Trial notes on a 72-residue minibinder against a UPF0033 domain-containing protein

The target is a UPF0033 domain-containing protein from Carboxydothermus, shown here as a sequence that may be one domain of it: MKVIKTIDLREYVCPMTYVILQAEIANLNSGDKIAAILAGKNTLADVTKSLKMDGHRVEKIEEEGEEIYKIIITVK
The binder is a minibinder of 72 residues, and the first parent sequence is: GEVIYEKFTVQTPSGELIIEVRYYPNSPDIITREYEAYPMKDGKISKNSFTVVVEYDKNGNIIRMYKVRREN

Modelled complex:
Amino acid sequence: MKVIKTIDLREYVCPMTYVILQAEIANLNSGDKIAAILAGKNTLADVTKSLKMDGHRVEKIEEEGEEIYKIIITVK
Amino acid sequence: GEVIYEKFTVQTPSGELIIEVRYYPNSPDIITREYEAYPMKDGKISKNSFTVVVEYDKNGNIIRMYKVRREN
């Protein structure tokens, strides 16, 4: 597994969390992996749902404490 | 209702992102906001612009959000 960058999105709430992440993904190629750090279960759920709808693969690696989540996104 | 516009810039790890938001304070059940995103690179707008559509219920909860590629 090769993650080419990790972005910290804990300062944001949806929808801006998703918008910023999509801007980062737009510069990547199919198969590339990017990690995102998210705050809150609602943000995790909304972002994950939307990325899967876009066709990306999403994995939750670990919980980094209360309400902090790290996900790995494999670009469609 | 009137269409409301907002413009702002967001700093991302890859550079600046110019956001134009359009929303329609309409209809009792669903409110739609369109976030047009223009990534900036080296002082120029990137060709990778896109739109995110966000649908909210009347209580302000996000029902769904999805990306739409920009059409000419």
């Amino acid at each position: 597994m090769k993650v080419i960058k990790t972005i910290d999105l804990r300062e944001y709430v949806c929808p801006m969390t998703y918008v910023i992440l999509q801007a980062e993904i737009a510069n990547l190629n199919s198969g590339d992996k990017i990690a995102a750090i998210l705050a809150g279960k609602n943000t995790l759920a909304d972002v994950t749902k939307s990325l899967k709808m876009d066709g990306h693969r999403v994995e939750k690696i670990e919980e980094e404490g209360e309400e902090i989540y790290k996900i790995i996104i494999t670009v469609k | 209702g009137e269409v409301i516009y907002e413009k702002f810039t967001v700093q991302t790890p890859s550079g600046e992102l110019i956001i134009e938001v359009r929303y329609y304070p309409n209809s009792p059940d669903i409110i739609t906001r369109e976030y047009e995103a223009y990534p900036m690179k080296d002082g120029k707008i990137s060709k990778n612009s896109f739109t995110v559509v966000v649908e909210y219920d009347k209580n302000g909860n996000i029902i769904r959000m999805y990306k739409v590629r920009r059409e000419n």

Every structure and every effect on binding described here is computed; none has been measured.

The site on the target is mostly helical. One stretch runs from P15 to N27 and offers nonpolar side chains (M16, V19, I20, A23, A26) with polar Q22, E24 and N27 among them. A second includes D46, K49, S50, M53 and D54. Strand residues K5 and I7 and loop residues Y12 and C14 complete it. The binder meets this surface with its strands and loops. In the starting model, binder residues F8, V10, L17, I19, Y35, F50, V52 and V54 supply nonpolar contact, M65 reaches into a pocket lined by the target's C14, P15, Y18, D46, V47 and S50, and loop residue S14 hydrogen-bonds to the target's K5 and E24.

Trial 1 makes four mutations to the binder: S to A at position 14, Y to K at position 35, I to Q at position 62 and M to V at position 65. The variant underperforms the parent sequence in silico by a wide margin, so the parent stays. Before the change, S14 hydrogen-bonds to the target's K5 and E24, Y35 lies against P15, M16 and V19, I62 touches C14, and M65 fills its pocket. The variant's predicted placement is too uncertain to read new contacts from. One plausible factor is K35, which puts a positive charge where an aromatic ring met mostly nonpolar target side chains.

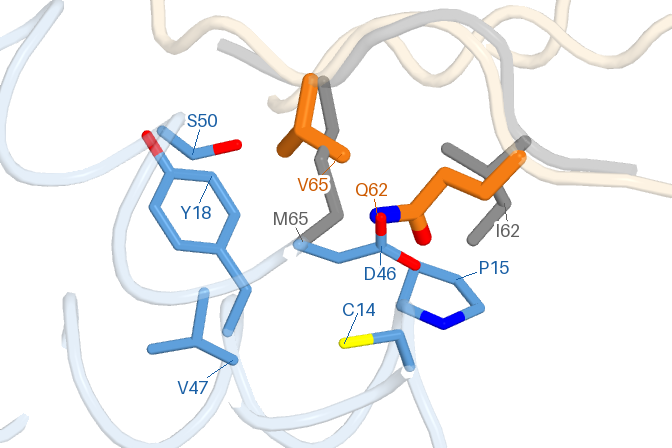
Close-up of M65V and I62Q, with the variant laid onto the earlier design's pose: old side chains gray, new ones orange, and target residues C14, P15, Y18, D46, V47 and S50 blue. Here and below, any dashes link polar atoms that lie close in one sampled model; a bond that most other predictions lack is treated as absent in the text.

Trial 2 makes a single mutation, K to T at position 67, in the binder's last strand. It outperforms the parent sequence in silico and becomes the new parent. K67 makes a backbone hydrogen bond to the target's Y18 and rests on Q22. T67 keeps the Q22 contact and hydrogen-bonds to D54 through both backbone and side chain, while the neighboring R64 now touches M53. Threonine is small and polar, which probably suits this spot between Q22 and D54.

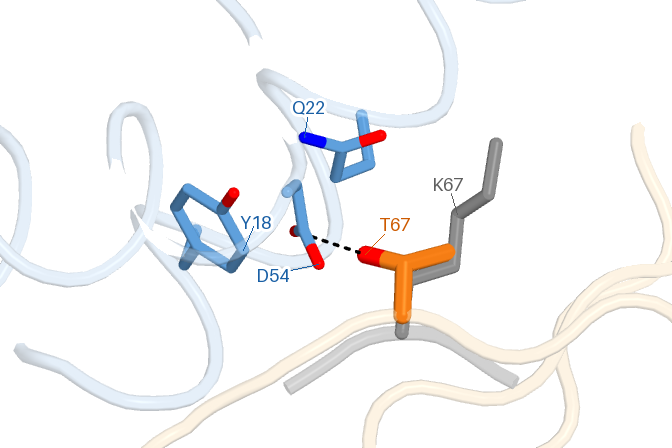
Close-up of K67T, with target residues Y18, Q22 and D54.

Trial 3 combines I to L at position 4, Y to E at position 23 and I to T at position 30, all in binder strands. Together they outperform the parent sequence in silico, and all three are carried forward. None of these positions has a steady contact with the target, before or after. Elsewhere, S14 adds a backbone hydrogen bond to the target's E24 and R69 settles on A26, while I62 loses C14. These shifts are too indirect to explain the gain, and the three mutations cannot be separated.

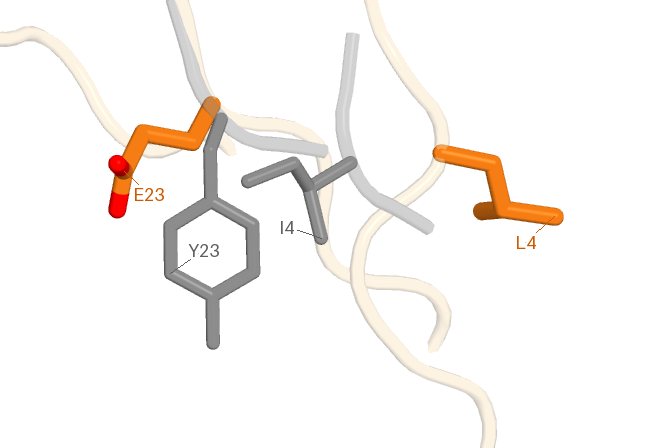
Close-up of I4L and Y23E, where no target residue is close enough to be drawn.

Trial 4 tests S to D at position 14, F to W at position 50, V to A at position 52 and Y to F at position 66. In silico the set falls far short of the parent sequence, which is kept. S14 had hydrogen-bonded to the target's E24; D14 forms a salt bridge with K5 and a hydrogen bond with N27, but sits close to E24. W50 keeps Q22 and A23 and loses V19, A52 is left with only a faint contact to V19, and F66 still meets M53. Y35 also loses M16 and V19. The like charges of D14 and E24 are a likely cost, though not one this set can isolate.

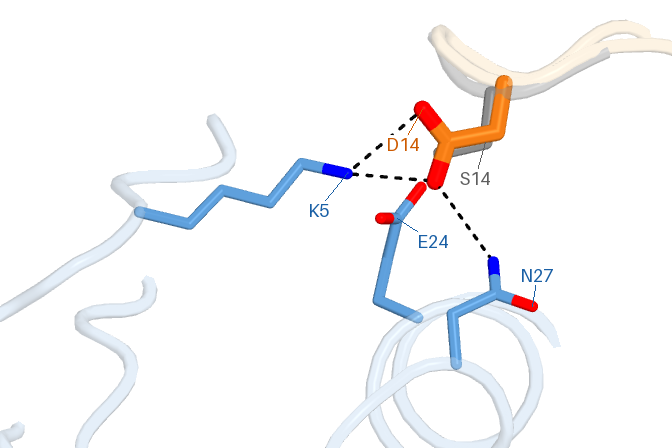
Close-up of S14D, with target residues K5, E24 and N27.

Trial 5 changes E to K at position 2, T to S at position 9, R to W at position 22 and R to H at position 70. The variant outperforms the parent sequence in silico and replaces it. Two of these residues lie in loops and two in strands, and none holds a steady contact with the target in either model. In the new model, I19 again meets the target's M16 and I62 again meets C14. The contacts do not show why the mutations help, nor which of them matters.

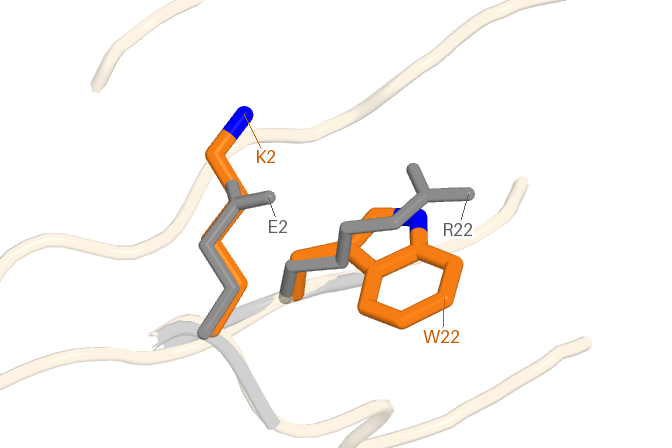
Close-up of E2K and R22W, where no target residue is close enough to be drawn.

Trial 6 brings S to L at position 14, N to Y at position 48, F to R at position 50 and V to I at position 52. It underperforms the parent sequence heavily in silico, and nothing is carried forward. S14 had hydrogen bonds to the target's E24 and N27; L14 lies against I7, A23 and E24 without any. Y48 loses N48's light touch on A26 and N27. R50 hydrogen-bonds to Q22 and reaches A26, but gives up V19 and A23, and I52 trades Y18 for Q22. A nonpolar leucine side chain cannot replace serine's hydrogen bonds, which may be part of the loss.

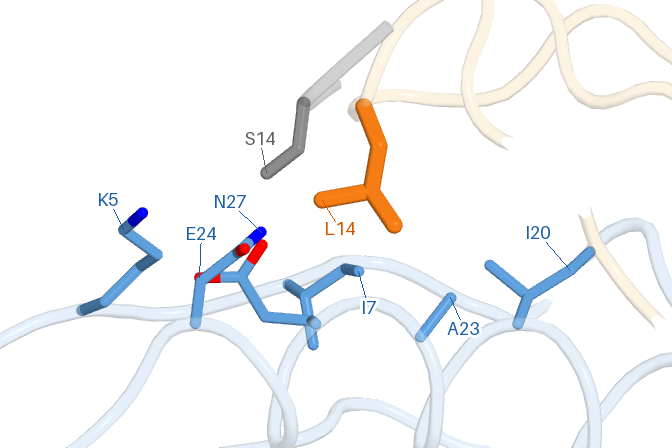
Close-up of S14L, with target residues K5, I7, I20, A23, E24 and N27.

Trial 7 is a single mutation, V to P at position 54, in the binder's fourth strand. Alone, it underperforms the parent sequence in silico by a wide margin, and V54 is retained. Both V54 and P54 touch the target's P15, and T12 even gains a hydrogen bond to E24, so the contacts do not account for the result. The likelier trouble is within the binder: proline has no backbone N–H to offer a neighboring strand.

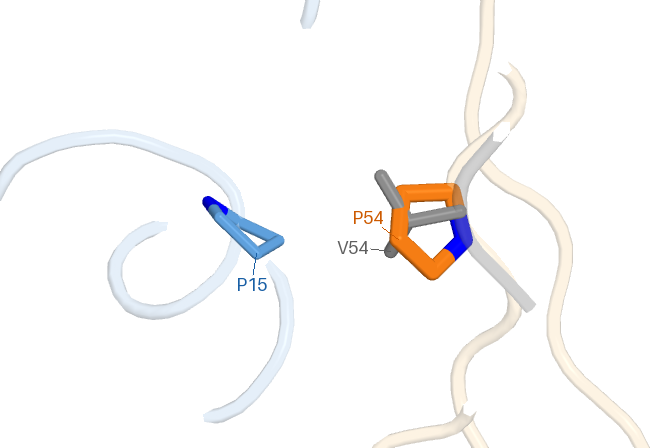
Close-up of V54P, with target residue P15.

Trial 8 pairs F to Y at position 8 and P to G at position 13 with V to T at position 52 and M to V at position 65. In silico the variant does far worse than the parent sequence, which remains in place. Y8 keeps F8's contact with the target's M16. G13 gains a backbone hydrogen bond to E24 but loses I7, and T52 holds V19 but not Y18. V65 still meets Y18 and S50, yet gives up C14, P15, D46 and the backbone hydrogen bond to S50. Valine is shorter than methionine, so a poorly filled pocket is a reasonable suspect among the four.

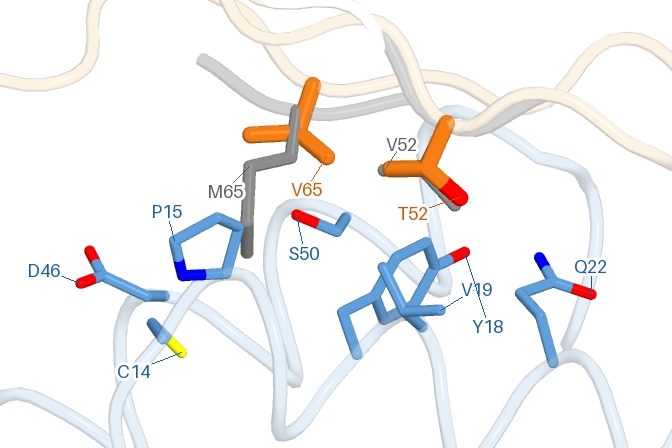
Close-up of M65V and V52T, with target residues C14, P15, Y18, V19, Q22, D46 and S50.

Trial 9 alters four strand positions: Y to I at position 5, S to G at position 27, E to D at position 34 and E to D at position 55. This set outperforms the parent sequence in silico and is adopted whole. None of the four residues has a steady contact with the target, before or after. The one new contact is elsewhere, a hydrogen bond from N48 in a binder loop to the target's N27. It may contribute, but the contacts leave most of the effect unexplained.

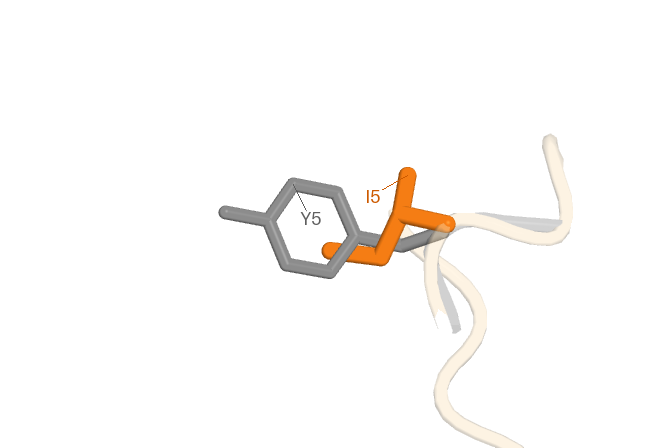
Close-up of Y5I, where no target residue is close enough to be drawn.

Trial 10 introduces S to Q at position 14, N to M at position 48, I to G at position 62 and M to I at position 65. Again measured against the parent sequence, the variant underperforms severely in silico and is dropped. Q14 still touches the target's E24 but lacks S14's hydrogen bonds to E24 and N27. M48 keeps A26 and loses its hydrogen bond to N27, while G62, with no side chain, leaves C14. I65 retains Y18, S50 and the backbone hydrogen bond to S50, but not C14, P15 or D46. Lost polar and nonpolar contacts together probably weaken the predicted interface.

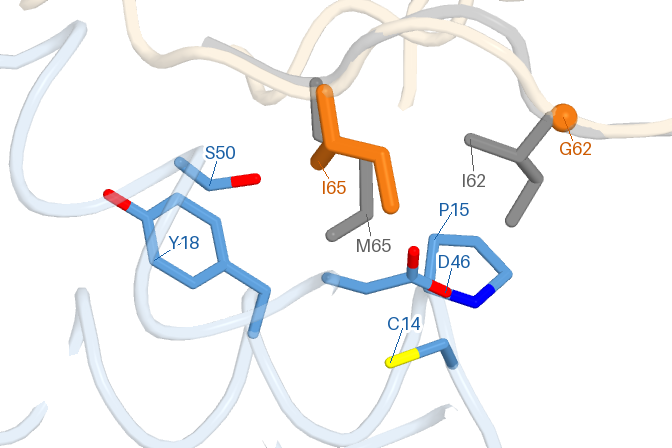
Close-up of M65I and I62G, with target residues C14, P15, Y18, D46 and S50.

Trial 11 joins two loop mutations, S to T at position 46 and N to D at position 59, to I to L at position 63 in the last strand. In silico it performs on a par with the parent sequence, which is kept. Positions 46 and 59 have no steady target contact. At position 63, isoleucine and leucine both make a backbone hydrogen bond to the target's K49; because the backbone does this work, a swap between nonpolar side chains of equal size plausibly matters little.

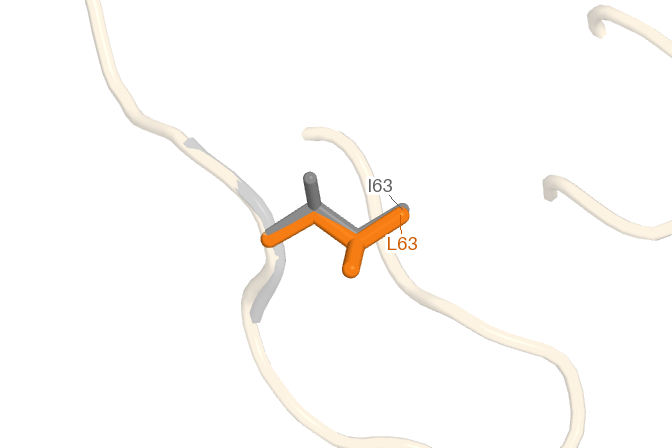
Close-up of I63L, where no target residue is close enough to be drawn.

Trial 12 makes one mutation, Y to S at position 66, in the last strand. The result is about level with the parent sequence in silico, and Y66 stays. Y66 rests on the target's M53, whereas S66 only grazes M53 and D54. I62 adds a contact with P15, which may offset some of what the smaller side chain gives up.

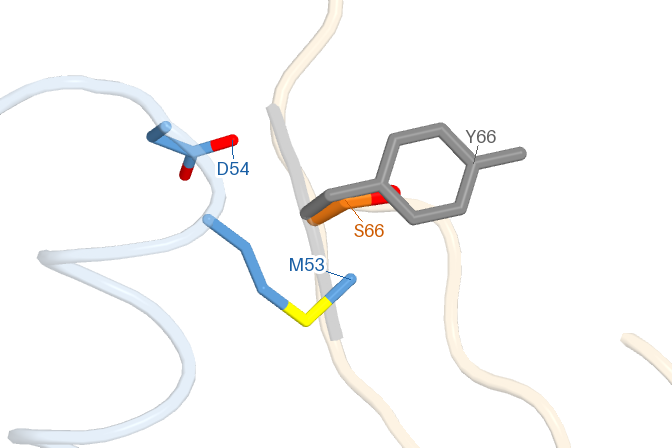
Close-up of Y66S, with target residues M53 and D54.

Trial 13 groups I to V at position 19, I to L at position 63 and V to I at position 68, all in strands. Little separates this variant from the parent sequence in silico, and the parent is retained. V19 of the binder makes only a slight contact with the target's M16, where I19 made a firmer one. L63 keeps the backbone hydrogen bond to K49, and position 68 has no steady contact either way. The changes in size are small, which fits the small effect.

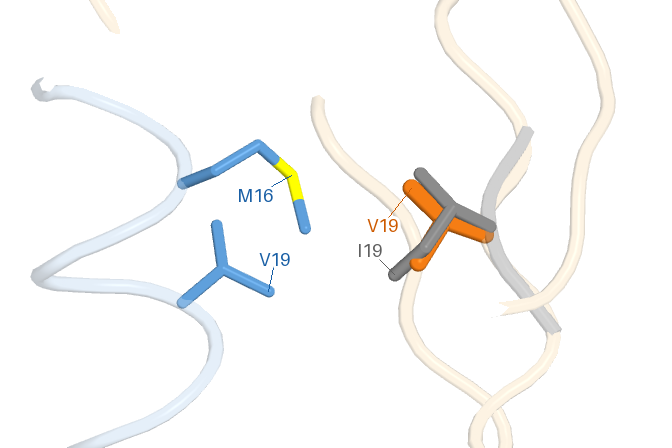
Close-up of I19V, with target residues M16 and V19.

Trial 14 tries E to D at position 36, S to T at position 46, N to D at position 59 and I to L at position 63. The variant neither outperforms nor underperforms the parent sequence in silico to any clear degree, so the parent stands. Positions 36, 46 and 59 remain away from the target, and L63 again preserves the backbone hydrogen bond to K49. R69 gains a side-chain hydrogen bond to the backbone of Q22, without a visible benefit overall.

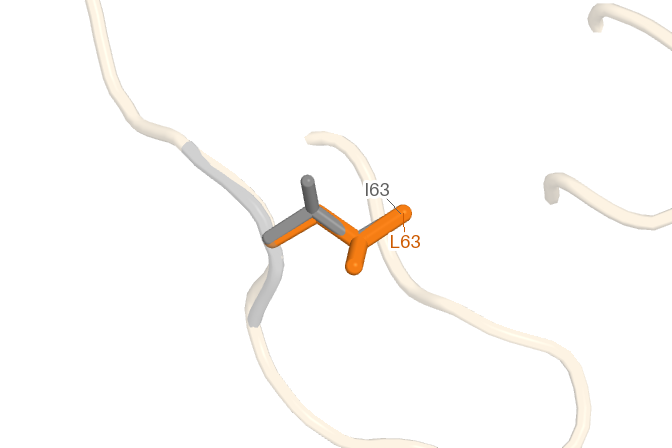
Close-up of I63L, where no target residue is close enough to be drawn.

Trial 15 puts P to M at position 13 in a loop, with Y to S at position 35 and Y to V at position 56 in strands. The set underperforms the parent sequence in silico, by a plain rather than a large margin, and is set aside. M13 keeps the target's I7, adds K5 and makes a backbone hydrogen bond to E24. S35, however, retains only a trace of Y35's contact with P15, M16 and V19, and V56 loses a faint touch on P15. The small side chain at position 35 probably leaves nonpolar surface uncovered.

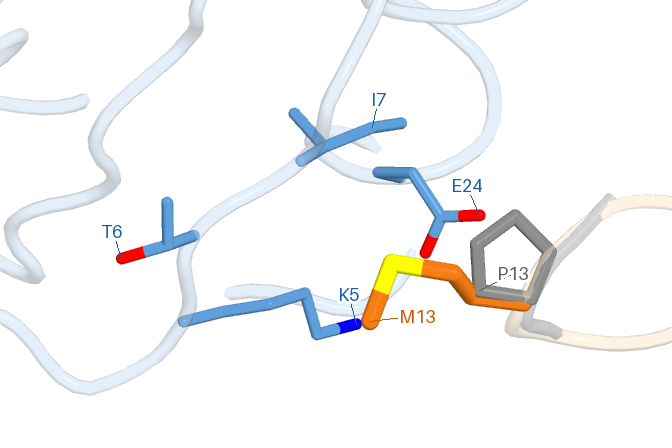
Close-up of P13M, with target residues K5, T6, I7 and E24.

Trial 16 consists of I to A at position 19, F to R at position 50 and T to L at position 67. Far below the parent sequence in silico, it is not carried forward. A19 no longer reaches the target's M16. R50 touches A26 but abandons V19, Q22 and A23. L67 keeps its contact with Q22 and the backbone hydrogen bond to D54, but loses the side-chain hydrogen bonding to Q22 and D54. A charged arginine in place of an aromatic ring beside V19 and A23 is a likely contributor, though the other two mutations also cost contacts.

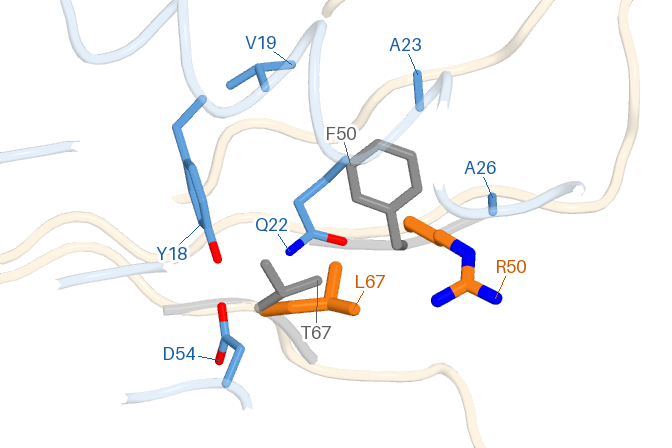
Close-up of T67L and F50R, with target residues Y18, V19, Q22, A23, A26 and D54.

Trial 17 applies K to D at position 2, L to V at position 17, Y to F at position 35 and T to L at position 67. It underperforms the parent sequence in silico, again plainly but not drastically, and the parent is kept. D2 has no steady target contact. V17 only just reaches the target's A23, which L17 met more fully, and F35 holds all of Y35's contacts with P15, M16 and V19. L67 touches Q22 and D54 and keeps its backbone hydrogen bond to D54, but a nonpolar side chain cannot hydrogen-bond as threonine's does, which may explain part of the drop.

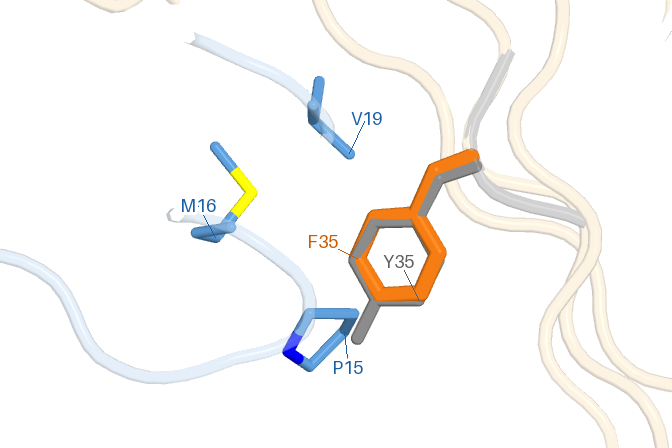
Close-up of Y35F, with target residues P15, M16 and V19.

The best design overall is the parent sequence adopted in trial 9, which carries the mutations of trials 2, 3, 5 and 9 and far outperforms the starting design in silico: GKVLIEKFSVQTPSGELIIEVWEYPNGPDTITRDYEAYPMKDGKISKNSFTVVVDYDKNGNIIRMYTVRHEN

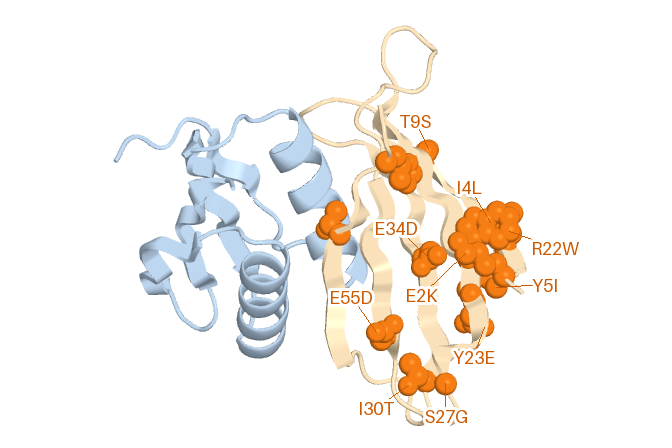
The whole final complex, with the target pale blue, the binder pale orange, and the side chains that differ from the start shown as orange spheres.

What this target wants, as far as the predictions go, is a nonpolar strand face with polar groups at chosen points around it. Along the target's P15 to A23 helix, they favor aromatic F50 and Y35, with V52 and V54 beside them. At position 50, tryptophan and arginine appear only in sets that fall far behind, as do alanine, isoleucine and threonine at position 52. Lysine, serine and phenylalanine at position 35 also sit in losing sets, but phenylalanine keeps every contact, so its share of the blame is doubtful. Proline at position 54 is the clearest thing to avoid, because it was tested alone.

For the pocket around C14, P15, Y18, D46 and S50, the predictions favor the long, flexible, nonpolar side chain of M65; shorter valine and branched isoleucine lose contacts there, though always alongside other mutations. Facing E24 and N27, they favor a small hydroxyl side chain, S14. Alanine, aspartate, leucine and glutamine all come in sets that do far worse, and a negative charge near E24 looks especially risky. Beside Q22 and D54, threonine at position 67 has the best support, since replacing lysine with it helped on its own, while leucine appears only in losing sets.

Other positions are more forgiving. Y66 can become serine with little predicted change, and exchanging I63 for leucine, or I19 for valine, appears only in sets that hold level. Finally, three of the four adopted sets change residues with no steady target contact. The predictions therefore favor keeping the contacting residues in place and exploring the rest of the binder, even where the contacts cannot say why a change helps.